A protein surface that mixes exposed hydrocarbon with charged and polar groups poses a chemical problem: a binder has to cover the greasy parts without stranding the polar ones away from water or a partner. The target here, a tail assembly chaperone from Actinomyces, presents such a site, built mostly from helices. None of these binders has been made or tested, and all structures and outcomes are predictions.

Target sequence: MSDVKPTLTLAALEKMDAASAPAPFTFGIGSRRISFPDPMEMRVEDLEAFAADLESTQSLSGIFRRWLDPEDAEALLERLTARQARVLLTTVQEHYGAFLGDQGEGAASTTA

Starting design, a minibinder of 72 residues: ESAAARRRRTLAGRLFLLFWDPINDVLDIILLEYLLGIAAPRAARSPRAGRRVEREIRATLRRLRERARARA

Here is the predicted structure of the unmutated complex.
Amino acid sequence: MSDVKPTLTLAALEKMDAASAPAPFTFGIGSRRISFPDPMEMRVEDLEAFAADLESTQSLSGIFRRWLDPEDAEALLERLTARQARVLLTTVQEHYGAFLGDQGEGAASTTA
Amino acid sequence: ESAAARRRRTLAGRLFLLFWDPINDVLDIILLEYLLGIAAPRAARSPRAGRRVEREIRATLRRLRERARARA
């Protein structure tokens, strides 16, 4: 088994992945720190199941309750207006989407 | 071309959007429903312009709901 030399190993893949992985996104409410897990660290099977679940839910409260620890989700839902929730989710998306390199429309116009 | 369209050209972008597309659709639907609530009073004051805006908002909502169904 170990005599076969694979083209790529899980250990090598993890190292390549870690080089581009973003810091976890945390949101502060007073002394409370609420972590938004990076979706790209989910197992593929879990990501697909989660996406299907969100599709059937189609609500802001459902998004927070399914993605975050229950106490964190409730703390957010007690405090956020719909406008604030939109701003927060957009900010988290931009944070975790930075690895794609085609982010800000303000940055994308430099050399087309 | 939208940022979402650019991202769909790559595998990395498609995986990223698998999670974010449903969330972004919810956010867009909520915003459009809010704007639709504003458009009705404006239609009372300027019926032709208000009806056009209202129709375009409703058409966009329909497309978003169809897109969500297609992904399911």
């Amino acid at each position: 088994m170990s005599d076969v030399k694979p083209t790529l190993t899980l250990a090598a893949l993890e190292k390549m992945d870690a080089a581009s992985a973003p810091a976890p996104f945390t949101f502060g409410i007073g002394s409370r720190r609420i972590s938004f897990p990076d979706p790209m660290e989910m197992r593929v099977e879990d990501l697909e199941a989660f996406a299907a679940d969100l599709e059937s839910t189609q609500s802001l409260s459902g998004i927070f309750r399914r993605w975050l620890d229950p106490e964190d989700a409730e703390a957010l839902l007690e405090r956020l207006t719909a406008r604030q929730a939109r701003v927060l989710l957009t900010t988290v998306q931009e944070h975790y989407g930075a690895f794609l390199g085609d982010q800000g429309e303000g940055a994308a116009s430099t050399t087309a | 071309e939208s940022a979402a369209a650019r991202r769909r050209r790559t595998l990395a972008g498609r995986l990223f959007l698998l999670f974010w597309d449903p969330i972004n659709d919810v956010l867009d639907i909520i915003l459009l429903e809010y704007l639709l609530g504003i458009a009705a009073p404006r239609a009372a004051r300027s019926p032709r312009a208000g009806r056009r805006v209202e129709r375009e908002i409703r058409a966009t909502l329909r497309r978003l709901r169809e897109r969500a169904r297609a992904r399911a």

Each variant is made from, and compared with, the best design so far, called the incumbent. All changes are in the binder.

## Variant 1

Leu18→Tyr, Pro22→Tyr, Ile23→Ala and Val26→His alter helix 2. Leu18 lies against the target's Leu47, Glu48 and Ala51, while the others together cover its Leu54, Gln58, Ser59 and Ile63. The variant is expected to be a far weaker binder. It cannot be placed reliably on the target; added rings may crowd the interface while alanine leaves a gap.

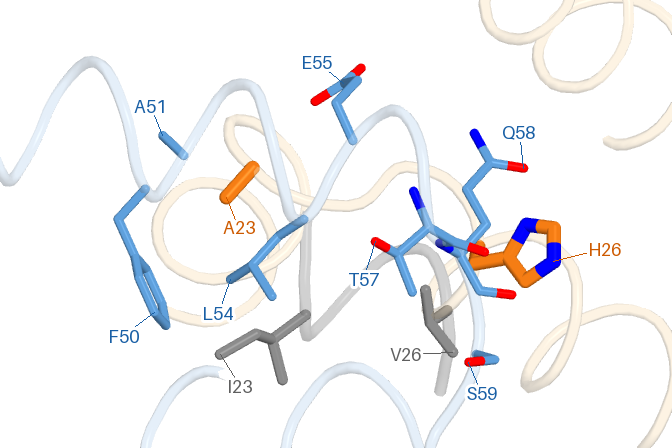
Val26→His and Ile23→Ala, overlaid on the earlier pose near target Leu54, Gln58 and Ser59, with old side chains gray, new ones orange and target residues blue. Only one of the repeated predictions is pictured each time, with dashes for its possible hydrogen bonds; the text follows the consensus of the predictions, so the two can differ.

## Variant 2

Trp20→Leu replaces a helix 2 ring that rests on the target's Trp67, Val92 and Gln93. A much weaker binder is expected, and no dependable binding position emerges. Leucine is also hydrophobic, so the indole's size and flat face probably matter.

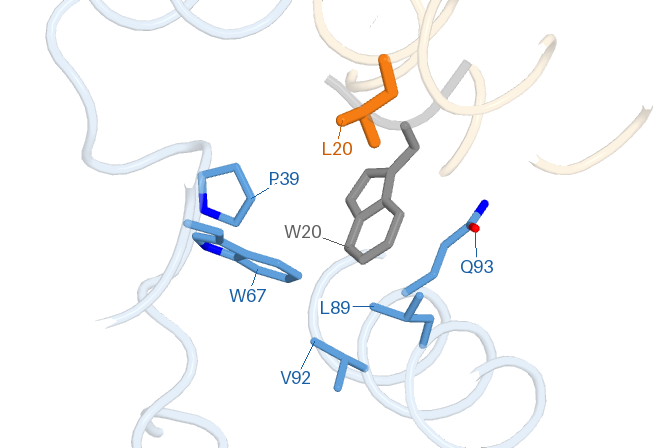
Trp20→Leu, overlaid on the earlier pose beside target Trp67, Val92 and Gln93.

## Variant 3

Arg45→Ala removes a charge from helix 2, at a position with no lasting target contact. Predicted binding is about the same, and the incumbent stays. Alanine finds no partner either, which likely explains the indifference.

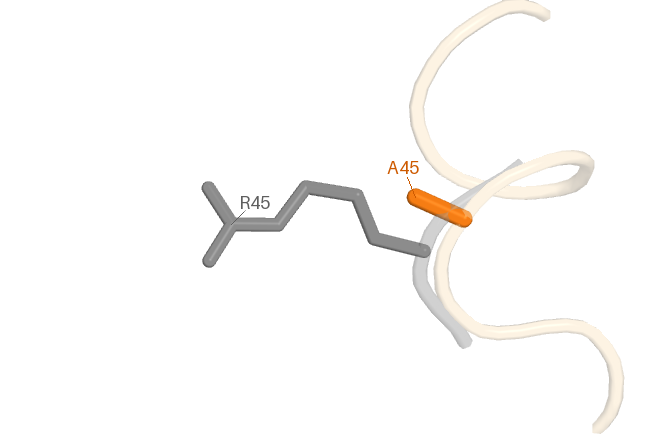
Arg45→Ala, with the old binder overlaid on the new pose and no target residue near enough to draw.

## Variant 4

Phe19→Ile, Trp20→Val, Pro22→Lys and Asn24→Asp come together in helix 2. Phe19 sits among the target's Pro39, Leu47, Phe50 and Trp67. Trp20 also meets target Trp67, Pro22 meets target Leu54, and Asn24 hydrogen-bonds to target Gln93. This combination is expected to be a far weaker binder. Its placement is uncertain, plausibly because two rings are lost while charges arrive beside nonpolar surface.

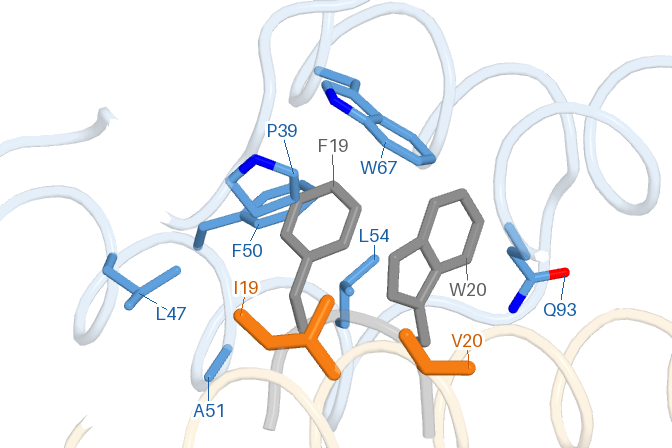
Phe19→Ile and Trp20→Val near target Pro39, Phe50 and Trp67.

## Variant 5

The changes are Phe19→Val, Val26→Glu, Leu31→Glu and Arg71→Ala. Phe19 and Val26 cover the target's Phe50 and Ile63 respectively, Leu31 leans on its Arg86, and Arg71, in helix 3, forms a salt bridge with its Glu55. The expectation is a weaker binder. New contacts cannot be assigned, but reduced nonpolar packing and the missing ion pair could both contribute.

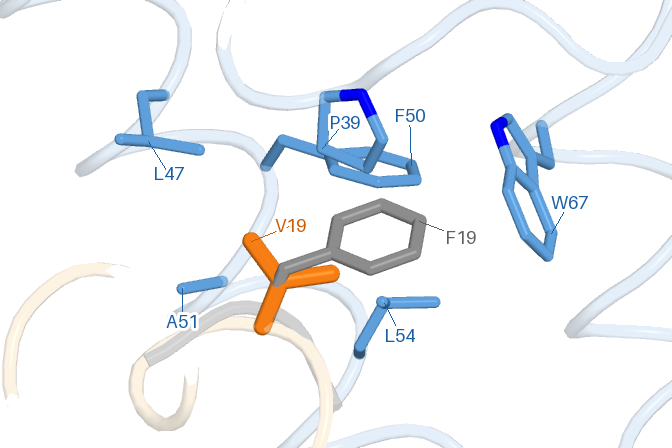
Phe19→Val among target Pro39, Leu47, Phe50 and Trp67.

## Variant 6

Leu31→Trp enlarges the helix 2 residue lying against the target's Arg86. The variant is expected to bind about as well and is not kept. Tryptophan meets the same arginine, while binder Val26 loses touch with target Ser59. The extra ring area apparently finds little more to cover.

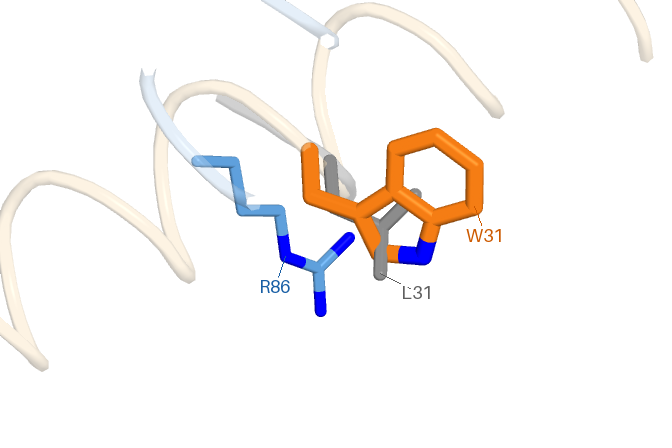
Leu31→Trp beside target Arg86.

## Variant 7

Ile23→Val and Val26→Ile in helix 2 accompany Ala68→Gln and Ala72→Thr at the binder's C-terminal end. Ile23 contacts the target's Leu54 and Ile63, and Val26 its Gln58, Ser59 and Ile63. Both alanines graze target Glu55, and Ala68 also grazes target Gln58. The variant is expected to be a stronger binder and becomes the incumbent, with all four changes.

Val23 now meets target Phe50 and Ile63, and Ile26 adds target Leu54 and Leu60 to valine's partners. Gln68 and Thr72 remain peripheral. Fuller packing at position 26 is a plausible cause, though that change is not isolated.

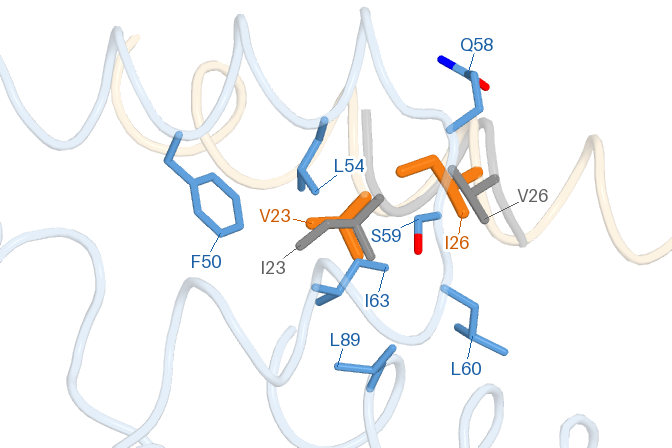
Val26→Ile and Ile23→Val against target Phe50, Leu54, Leu60 and Ile63.

## Variant 8

Phe16→Ala removes a helix 2 ring that spreads over the target's Gln93, Tyr96, Gly97 and Leu100. The result is expected to be a much weaker binder, with no well-defined bound arrangement. A methyl group presumably cannot cover this patch.

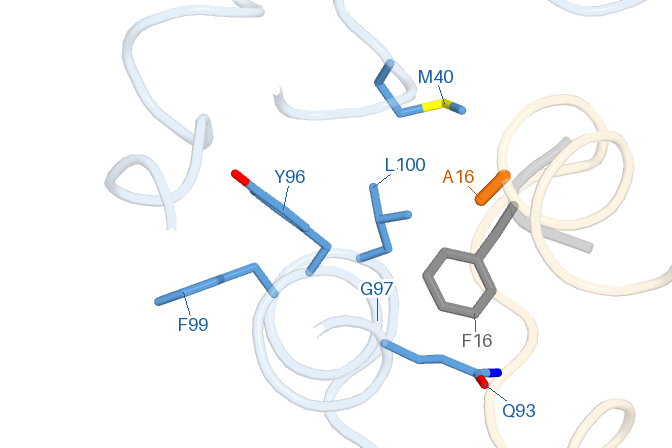
Phe16→Ala facing target Gln93, Tyr96, Gly97 and Leu100.

## Variant 9

This variant combines Phe19→Leu, Ile26→Leu, Leu27→Tyr and Gln68→Thr. Phe19 occupies the target's pocket at Phe50 and Trp67, Ile26 spans its Leu54 and Leu60, Leu27 meets its Arg86 and Leu89, and Gln68 brushes its Gln58. A far weaker binder is expected. No trustworthy pose is available, but since the helix 2 replacements remain largely hydrophobic, poor shape matching is a likely reason.

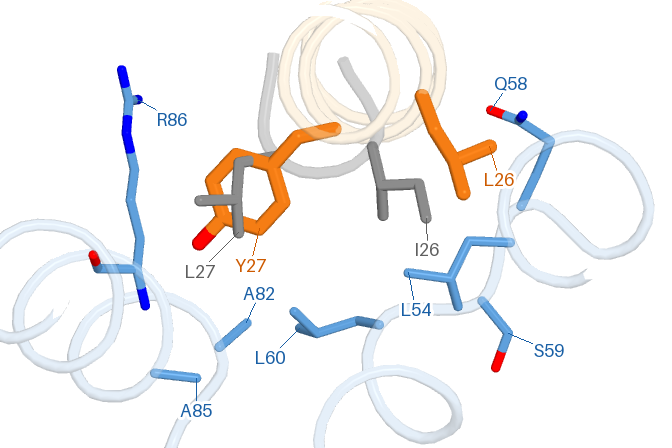
Leu27→Tyr and Ile26→Leu, overlaid on the earlier pose near target Leu54, Leu60 and Arg86.

## Variant 10

Arg65→Glu reverses a charge in helix 3, where arginine has no consistent target contact. The variant is expected to be a far stronger binder and takes over as incumbent. Glu65 has no steady partner either, although binder Arg7 gains a hydrogen bond to the backbone of target Gly97. Contacts at position 65 do not explain the gain; reduced repulsion within this arginine-rich binder is one possibility.

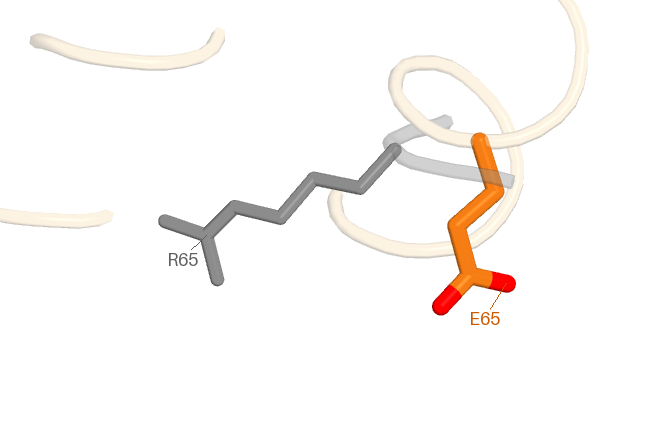
Arg65→Glu, with the old binder overlaid on the new pose and no target residue within drawing range.

## Variant 11

Arg7→Pro in helix 1 joins Ala12→Ile, Leu15→Tyr and Phe16→Asn in helix 2. Arg7 bonds to the target's Gly97, Ala12 skims its Met40 and Leu100, Leu15 rests on its Met40, and Phe16 covers its Tyr96 patch. The variant is expected to be a far weaker binder.

Pro7 loses the bond and Ile12 stays marginal. Tyr15 reaches target Val44 and Leu47 and hydrogen-bonds to target Glu48, while Asn16 touches only target Met40 and Leu100. Losing the Phe16 ring could be enough, judging by variant 8.

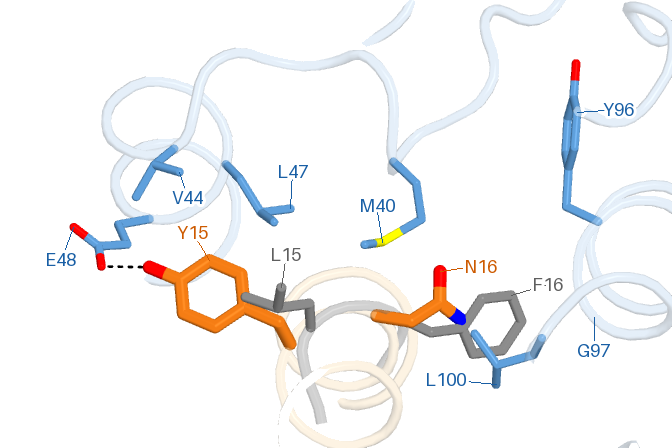
Phe16→Asn and Leu15→Tyr near target Met40, Glu48, Tyr96 and Leu100.

## Variant 12

Val23→Ile restores the starting residue where valine contacts the target's Phe50 and Ile63. Expected binding is essentially unchanged, so valine stays. Isoleucine keeps those partners; elsewhere, binder Phe16 gains target Met40 and binder Trp20 loses target Pro39. Either branched residue seems to fit, suggesting that variant 7 owes its gain to its other changes.

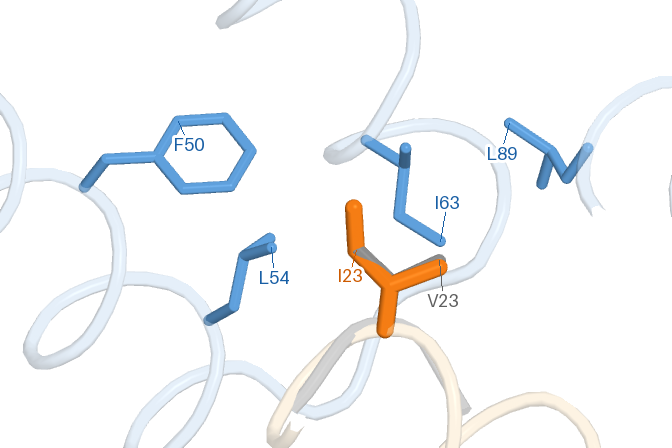
Val23→Ile beside target Phe50 and Ile63.

## Variant 13

Ala12→Trp puts a large ring where alanine only skims the target's Met40 and Leu100. Neither a stronger nor a weaker binder is expected, and the incumbent stands. Tryptophan settles against target Met40, but this contact probably lies too near the rim to add much.

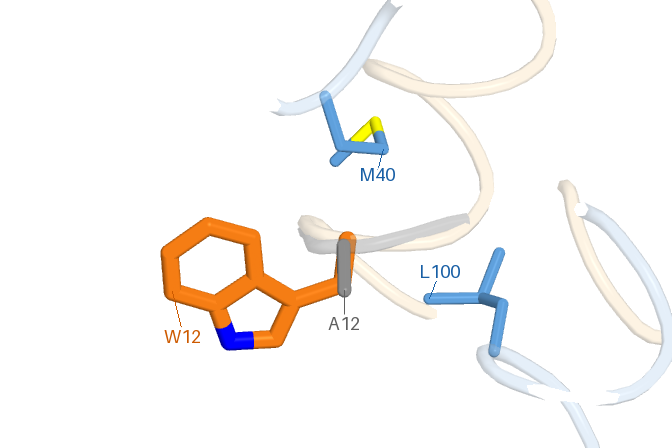
Ala12→Trp near target Met40 and Leu100.

## Variant 14

Helix 2 receives Gly13→Ser, Leu18→Lys, Phe19→Tyr and Ile26→Leu. Gly13 lightly touches the target's Leu100, Leu18 lies on its Leu47 and Glu48, Phe19 fills its Phe50 pocket, and Ile26 covers its Leu54 and Leu60. Together these are expected to give a much weaker binder. The bound geometry is unresolved; a buried hydroxyl at position 19 or altered branching at 26 might be responsible.

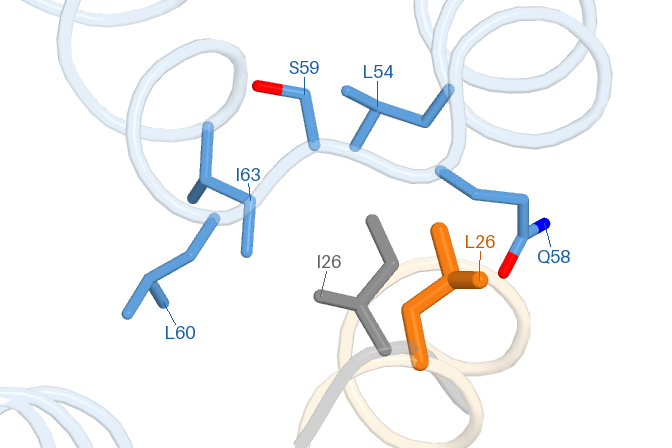
Ile26→Leu, overlaid on the earlier pose by target Leu54, Leu60 and Ile63.

## Variant 15

Here the changes are Arg7→Leu, Phe19→Leu, Leu27→Tyr and Ile29→Arg. Arg7 bonds to the target's Gly97, Phe19 reaches its Met42 and Trp67 within the pocket, Leu27 meets its Arg86 and Leu89, and Ile29 grazes its Gln58. The expectation is a far weaker binder.

Leu7 forfeits the bond, Leu19 no longer reaches target Met42 or Trp67, and Tyr27 loses target Leu89. Arg29 hydrogen-bonds to target Gln58, apparently too little to offset these losses.

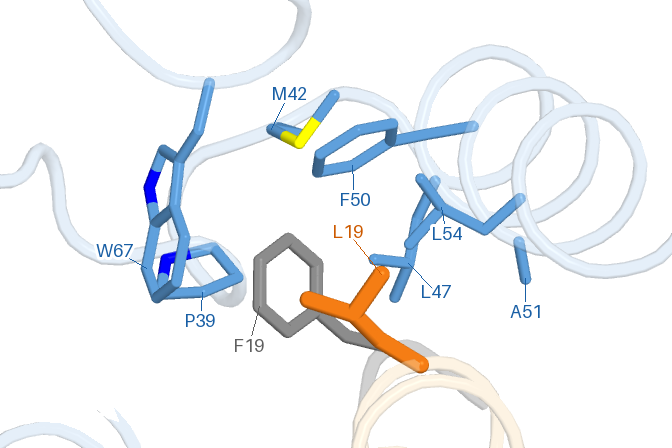
Phe19→Leu among target Met42, Leu47, Phe50 and Trp67.

## Variant 16

Arg7→Met, Ala12→Lys, Leu15→Phe and Phe16→Ser replace residues that together face the target's Met40, Tyr96, Gly97 and Leu100. This variant is expected to be a much weaker binder. Met7 has no lasting contact, Lys12 and Phe15 make only glancing ones, and Ser16 lies against target Met40 alone. The uncovered Tyr96 patch on the target is again a likely contributor.

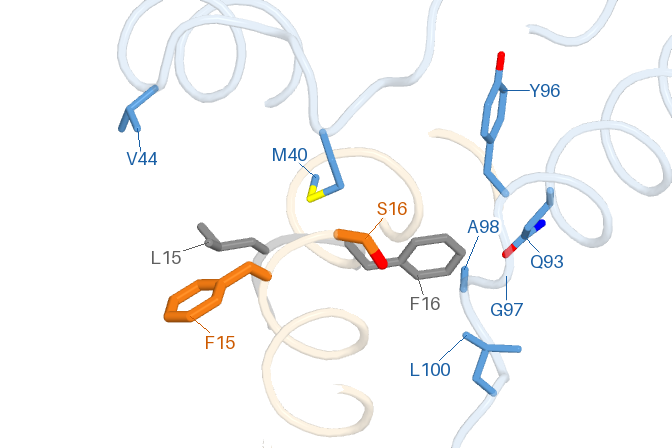
Phe16→Ser and Leu15→Phe near target Met40, Tyr96 and Leu100.

## Variant 17

Phe19→Trp enlarges the ring held among the target's Pro39, Met42, Leu47, Phe50 and Trp67. A weaker binder is expected. Tryptophan keeps the same neighbors, so the contacts do not explain the loss; the larger ring may fit less comfortably.

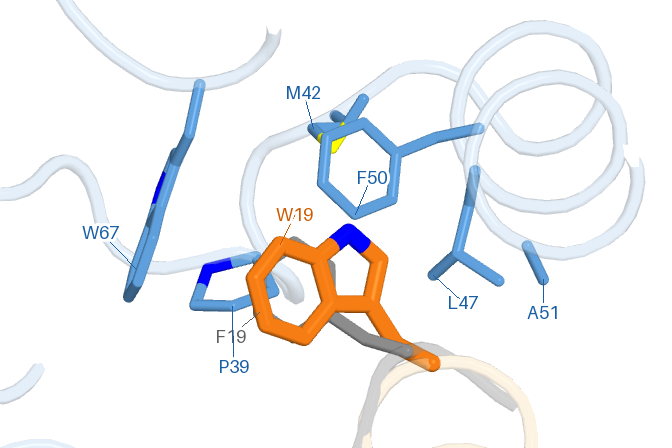
Phe19→Trp among target Pro39, Met42, Phe50 and Trp67.

## What this target wants

The best design is variant 10, which carries Ile23→Val, Val26→Ile, Arg65→Glu, Ala68→Gln and Ala72→Thr. It is expected to be a far stronger binder than the start, and its interface is modelled with confidence.

Its sequence: ESAAARRRRTLAGRLFLLFWDPVNDILDIILLEYLLGIAAPRAARSPRAGRRVEREIRATLRRLEERQRART

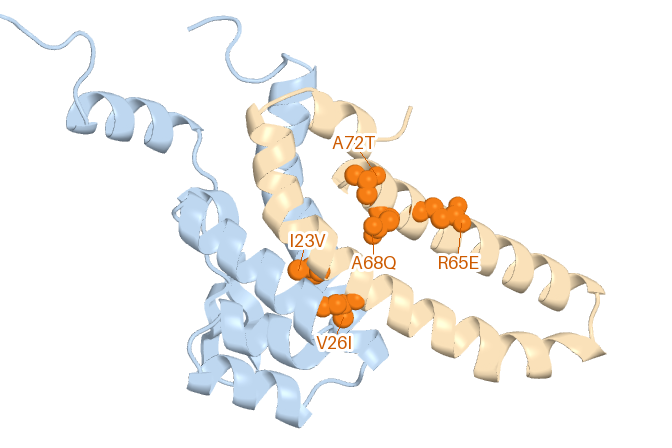
The whole final complex, with the target pale blue, the binder pale orange and side chains that differ from the start as orange spheres.

The predictions favor a nonpolar face on binder helix 2, anchored by aromatic rings: Phe16 over the target's Tyr96 and Leu100, Phe19 in its Phe50 pocket, and Trp20 against its Trp67 and Val92. Single changes support each of these choices. Further along, the favored binder has valine or isoleucine at 23 and, on less direct evidence, isoleucine at 26 and leucines at 18 and 27.

Binder Arg7, Asn24 and Arg71 supply polar links to target Gly97, Gln93 and Glu55 respectively, though none is varied alone. Away from the interface, glutamate is strongly favored over arginine at binder position 65. Extra bulk at 12 or 31 brings no predicted benefit. The predictions argue against shrinking Phe16 or Trp20, against enlarging Phe19 and, from combined changes only, against shrinking Phe19 or putting charges into the binder's nonpolar face.